# Designing a minibinder for a winged helix-turn-helix protein

The target was a winged helix-turn-helix domain-containing protein from Fusobacteriales.

Target sequence: MKYSFEKTGAAAGKVWNYLNENGATGIKAMVDNSELKKDEVLLALGWLFREEKIGSEKKGRTIVFFLK

Starting binder sequence: MSEKVERFFENLKKEFFGDDEEIVEKMKKYMEADSEEKKKLEREIKELIKKKKYKDFSFEDLIEIIKESGLSDDDAAEVFAAALVVVILQALS

All structures and binding outcomes here were predicted by computation, and none was measured in the laboratory.

## Trial 1: Binder position 74

With glutamate in place of Asp74, the binder was predicted to outperform the starting design. The start had no reliable binding pose, whereas Glu74, on binder helix 5, lay against the target's Ile27, Ile63 and Phe65. Its extra methylene probably helped it reach this nonpolar patch while keeping the same charge. This became the best design so far.

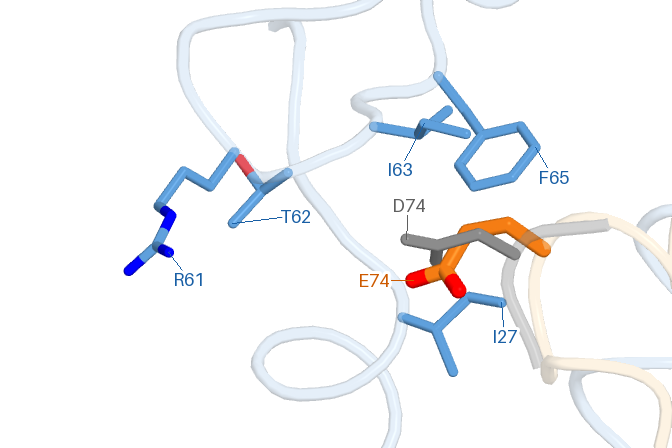
Glutamate in place of Asp74 near target Ile27, Ile63 and Phe65, with the old side chain gray, the new one orange and target residues blue. Here and below, any dashes link polar atoms that lie close in one sampled model; the text counts only contacts that most of the models share.

## Trial 2: Binder position 81

With methionine in place of Ala81, modelled binding was far worse than for the best design so far. Ala81, on helix 5, had nestled against the target's Gly46 and Phe49, and the variant could not be placed reliably. Glycine lets a partner helix approach closely, probably leaving little room for methionine. Alanine stayed.

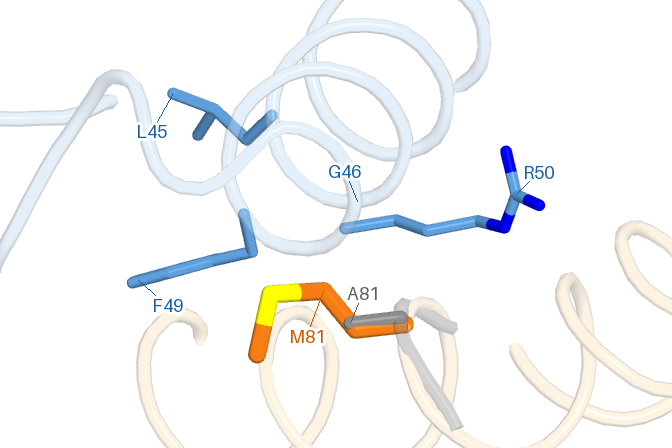
Methionine in place of Ala81, laid onto the earlier pose beside target Gly46 and Phe49.

## Trial 3: Binder position 38

Tyrosine in place of Lys38 greatly weakened the predicted interface. This helix 3 lysine had only grazed the target's Glu52, yet the variant had no dependable pose. Losing a positive charge near a carboxylate may have mattered, but so light a contact hardly explained the size of the effect. Lysine was retained.

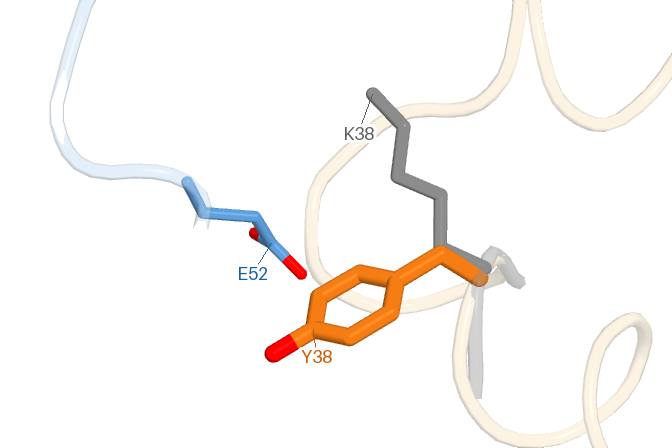
Tyrosine in place of Lys38, laid onto the earlier pose near target Glu52.

## Trial 4: Binder position 91

Methionine in place of Ala91 produced looser computed binding than the best design so far. Ala91, near the end of helix 5, had rested on the target's Phe5. The variant's placement was uncertain, perhaps because the longer side chain crowded the ring. The mutation was dropped.

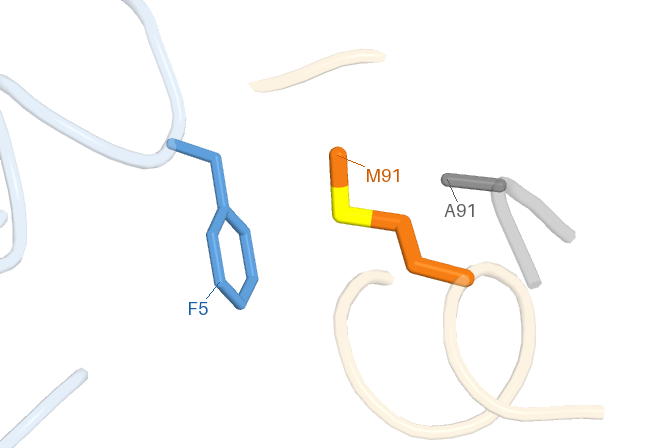
Methionine in place of Ala91 beside target Phe5.

## Trial 5: Binder position 67

Histidine in place of Lys67 was expected to leave binding about as it was. On helix 4, the lysine's salt bridge to the target's Asp39 gave way to a hydrogen bond from histidine, suggesting that either polar partner could serve. With no clear gain, lysine stayed.

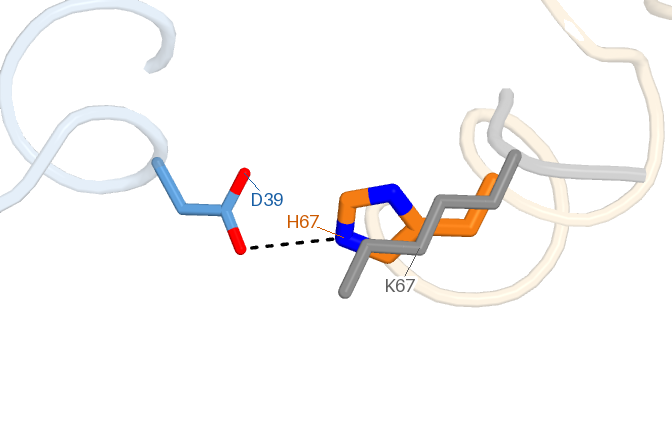
Histidine in place of Lys67 beside target Asp39.

## Trial 6: Binder position 87

The variant with phenylalanine in place of Val87 fell far below the best design so far in predicted binding. Val87, on helix 5, had touched the target's Phe5, but the variant lacked a convincing pose. Although aromatic rings often pair well, this space may have suited only a compact side chain. Valine was kept.

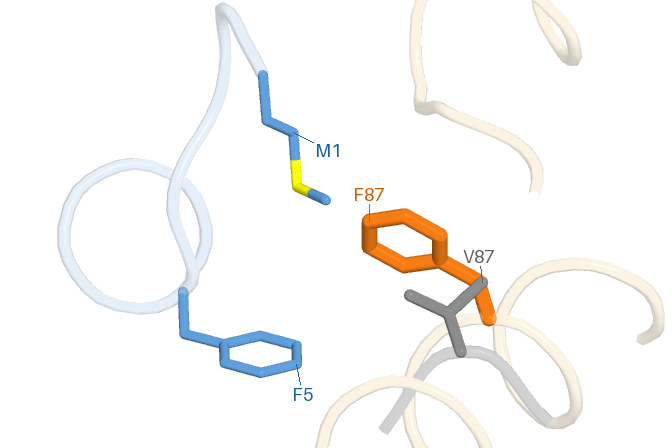
Phenylalanine in place of Val87 near target Met1 and Phe5.

## Trial 7: Binder positions 30, 60 and 78

With isoleucine in place of Tyr30, lysine in place of Glu60 and glutamine in place of Glu78, the target was predicted to be bound less well. Tyr30, on helix 2, had brushed the target's Arg50. Glu60, on helix 4, had hydrogen-bonded to the backbone of target Lys2 and Tyr3, while Glu78, on helix 5, had lain against target Phe49 and hydrogen-bonded to Ser56.

No trustworthy pose remained. Lysine cannot accept hydrogen bonds as a carboxylate does, but no single mutation could be blamed. All three were discarded.

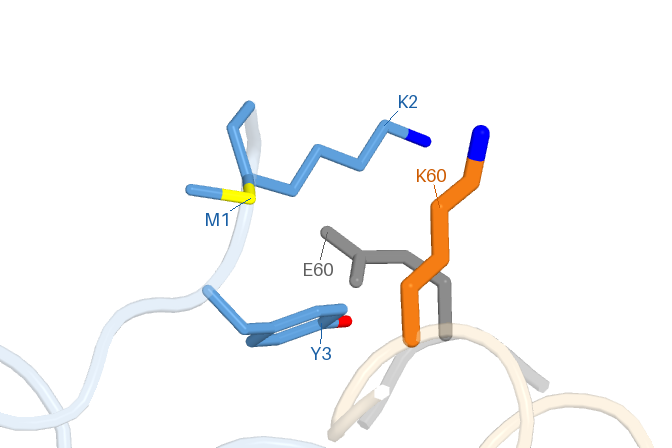
Lysine in place of Glu60, laid onto the earlier pose beside target Met1, Lys2 and Tyr3.

## Trial 8: Binder position 88

Valine in place of Ile88 left the modelled interface about as strong as before. Both side chains reached from helix 5 to the target's Phe5 and Arg50, so isoleucine's extra carbon seemed dispensable. The best design so far kept Ile88.

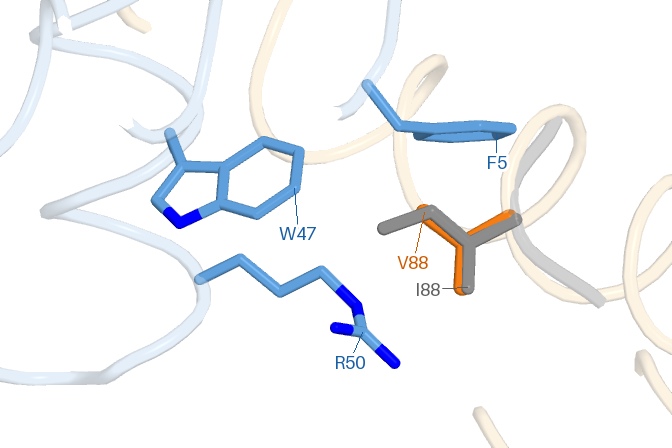
Valine in place of Ile88 among target Phe5, Trp47 and Arg50.

## Trial 9: Binder position 74

Arginine in place of Glu74 gave looser predicted binding. Glutamate had fitted against the target's Ile27, Ile63 and Phe65, whereas the arginine variant had no well-defined pose. Length alone was apparently insufficient, and either the bulkier tip or the reversed charge may have been unsuitable. Glu74 remained.

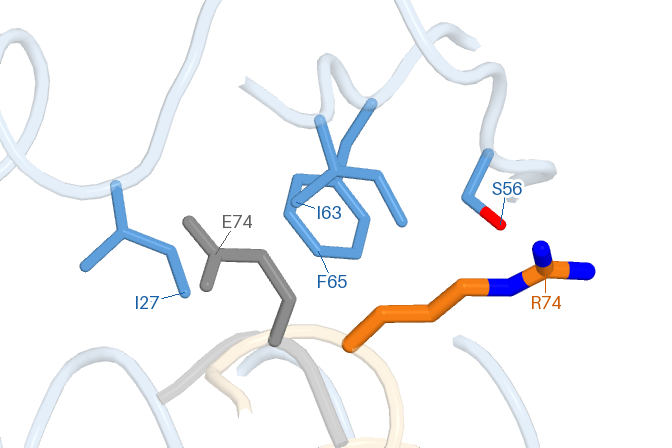
Arginine in place of Glu74 near target Ile27, Ser56, Ile63 and Phe65.

## Trial 10: Binder position 84

Tyrosine in place of Leu84 was expected to weaken binding. The leucine, on helix 5, had leaned on the target's Trp47, and the variant could not be positioned with confidence. A large, rigid ring may have been hard to fit against the target helix. Leucine stayed.

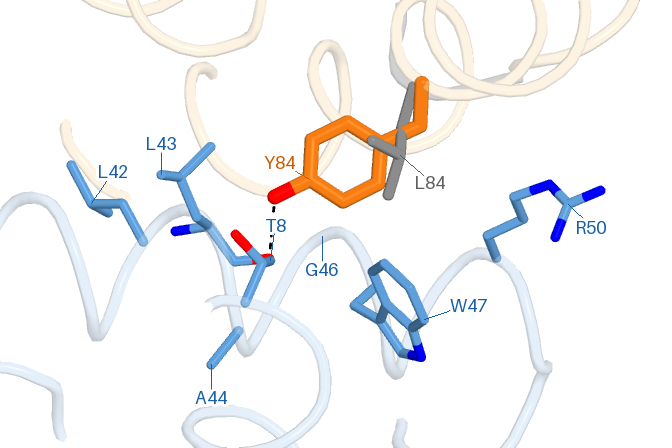
Tyrosine in place of Leu84 near target Leu43, Gly46, Trp47 and Arg50.

## Trial 11: Binder position 35

The variant with asparagine in place of Ser35 underperformed the best design so far in predicted binding. Ser35, on helix 3, had hydrogen-bonded to the target's Glu52, and the variant's pose was unresolved. Asparagine can also donate hydrogen bonds, so serine's size or geometry probably mattered. The mutation was set aside.

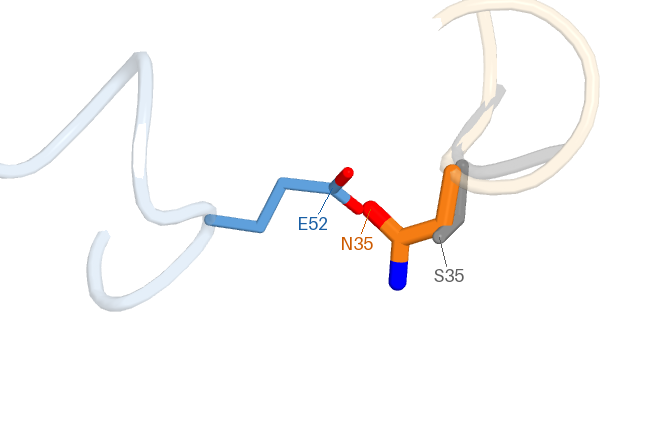
Asparagine in place of Ser35, laid onto the earlier pose near target Glu52.

## Trial 12: Binder position 76

With leucine in place of Ala76, computed binding was much worse. The alanine, on helix 5, had made only glancing contact with the target's Leu42. The variant had no credible pose, suggesting that this light contact concealed too little space for leucine. Alanine was retained.

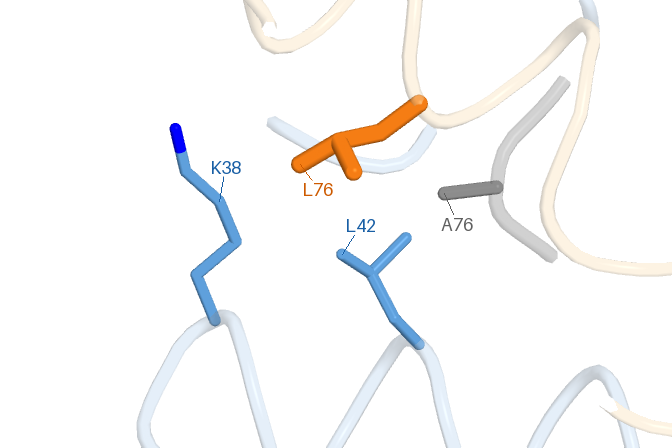
Leucine in place of Ala76 near target Lys38 and Leu42.

## Trial 13: Binder position 84

Threonine in place of Leu84 weakened the predicted interface. Leucine's contact with the target's Trp47 gave way to an uncertain pose. A shorter side chain may have surrendered useful packing in this design, and threonine's branching near the backbone also suits helices poorly. Leu84 was kept.

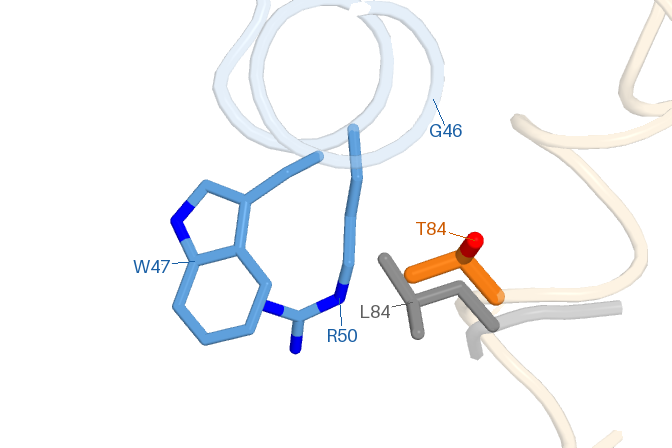
Threonine in place of Leu84 near target Gly46, Trp47 and Arg50.

## Trial 14: Binder position 35

Glutamate in place of Ser35 produced looser modelled binding, with no reliable pose. It put a negative charge where a hydroxyl had bonded to the target's Glu52, which could cause repulsion. Since neutral asparagine had also fared worse, charge was probably not the whole explanation. Serine stayed.

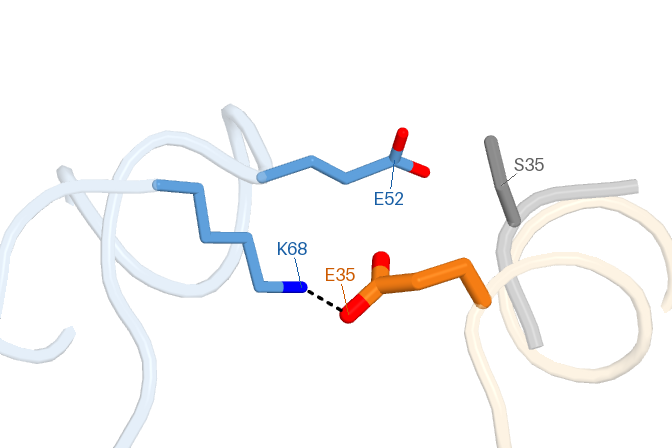
Glutamate in place of Ser35 near target Glu52 and Lys68.

## Trial 15: Binder position 84

Aspartate in place of Leu84 was expected to weaken binding. Leucine had offered the target's Trp47 a nonpolar surface, whereas a carboxylate would probably be costly to shield from water there. The variant's placement was doubtful, and it was not carried forward.

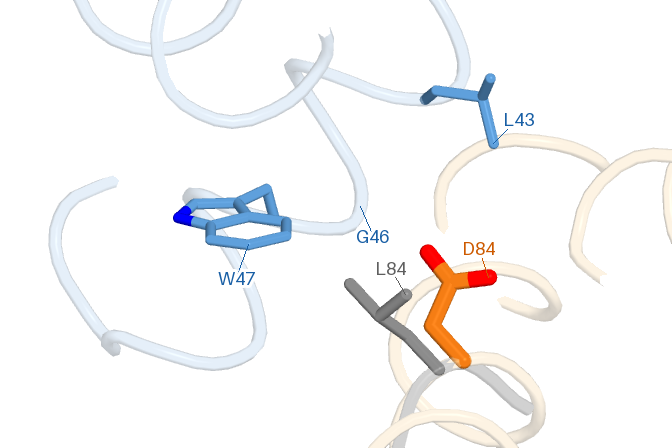
Aspartate in place of Leu84, laid onto the earlier pose near target Leu43, Gly46 and Trp47.

## Trial 16: Binder position 60

The variant with aspartate in place of Glu60 was predicted to outperform the best design so far. Asp60 preserved the hydrogen bonds to the backbone of target Lys2 and Tyr3, while its packing shifted from Tyr3 to Met1 and Lys2. Binder Ser58 also gained contact with target Met1, and binder Phe59 with target Trp47. The shorter side chain may have drawn helix 4 closer. The mutation was adopted.

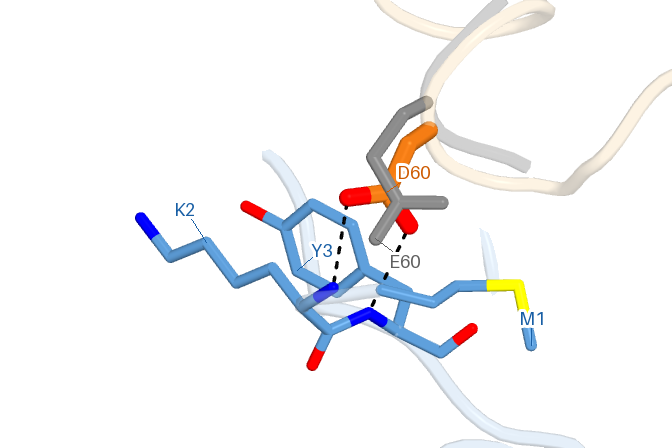
Aspartate in place of Glu60 beside target Met1, Lys2 and Tyr3.

## Trial 17: Binder positions 77, 80 and 84

With valine in place of Ala77, isoleucine in place of Phe80 and serine in place of Leu84, the target was predicted to be bound far better. Val77 kept alanine's contacts with target Leu45 and Phe65 and added Leu42 and Phe49. Ile80 retained target Leu42 and Leu43 and reached Gly46. Ser84 merely skimmed target Gly46 and Arg50, where leucine had pressed on Gly46 and Trp47.

Elsewhere, binder Asp60 gained contact with target Tyr3, and binder Ile88 with Trp47. Binder Ser58, Phe59 and Glu74 lost touch with target Met1, Ser4 and Ile27, respectively. Redistributing bulk along helix 5 may have seated it better, which could explain why position 84 tolerated a small residue here. No mutation could be credited alone, and all three were carried forward.

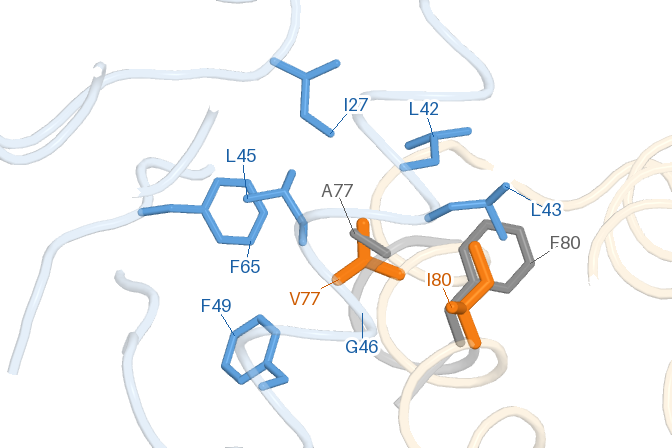
Valine in place of Ala77 and isoleucine in place of Phe80 near target Leu42, Leu43, Leu45, Gly46, Phe49 and Phe65.

## Trial 18: Binder positions 59, 73 and 74

Glutamine in place of Phe59, glycine in place of Asp73 and aspartate in place of Glu74 together greatly weakened the modelled interface. Phe59, on helix 4, had sat among the target's Tyr3, Phe5, Thr8, Leu43 and Trp47. Asp73, on helix 5, had formed a salt bridge with target Lys38 and touched Leu42, while Glu74 had met target Ile63.

The variant had no dependable pose. Losing aromatic packing, removing a charge pair and shortening residue 74 could each have contributed. None of the mutations was kept.

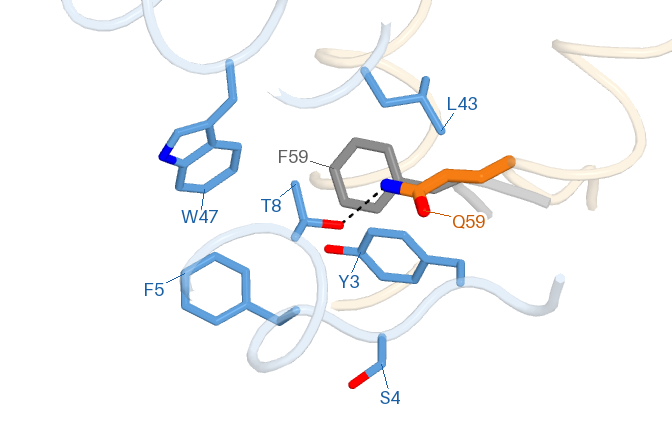
Glutamine in place of Phe59 among target Tyr3, Phe5, Thr8, Leu43 and Trp47.

## Trial 19: Binder position 80

Asparagine in place of Ile80 produced tighter predicted binding than the best design so far. Asn80 gave up contact with target Gly46 but stayed against Leu42 and Leu43 and added a hydrogen bond to the Leu42 backbone. That bond probably offset the cost of placing an amide among leucines.

Binder Ile66 and Ala76 gained packing against target Leu42, and binder Leu92 against Phe5. Binder Val77 lost target Leu45 and Phe49, and binder Asp73 lost packing against target Lys38 while keeping the salt bridge. The mutation was adopted.

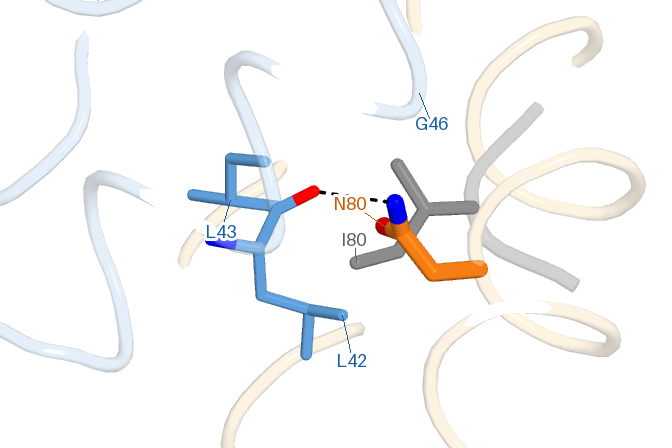
Asparagine in place of Ile80 beside target Leu42, Leu43 and Gly46.

## The final design

The best design overall came from trial 19 and carried Asp60, Glu74, Val77, Asn80 and Ser84. It had a confidently modelled interface and far better predicted binding than the start.

Final binder sequence: MSEKVERFFENLKKEFFGDDEEIVEKMKKYMEADSEEKKKLEREIKELIKKKKYKDFSFDDLIEIIKESGLSDEDAVEVNAAASVVVILQALS

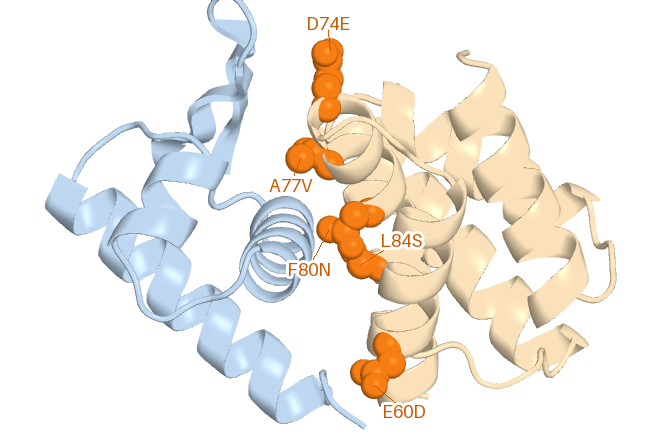
The final complex, with the target pale blue, the binder pale orange and side chains that differ from the start shown as orange spheres.

## What this target wants from a binder

The predictions favored nonpolar packing from binder helices 4 and 5. Aromatic Phe59 lay among the target's Tyr3, Phe5, Leu43 and Trp47, with binder Ile63 alongside. Binder Ile66, Ala76 and Val77 covered target Leu42, while binder Ile88, Ala91 and Leu92 met target Phe5. Valine served about equally well at position 88.

The favored polar residues had specific partners. Binder Asp60 and Asn80 hydrogen-bonded to the target's backbone, and binder Ser35 to its Glu52. Salt bridges joined binder Glu42, Lys67, Asp73 and Glu74 to target Arg50, Asp39, Lys38 and Lys58, respectively. Glutamate was preferred over aspartate or arginine at position 74, while histidine was tolerated at 67.

The predictions disfavored added bulk at binder positions 76, 81, 87 and 91, tyrosine at 38, and asparagine or glutamate at 35. At position 84, tyrosine, threonine and aspartate each fared worse than leucine, and serine was favored only as part of a joint change with positions 77 and 80.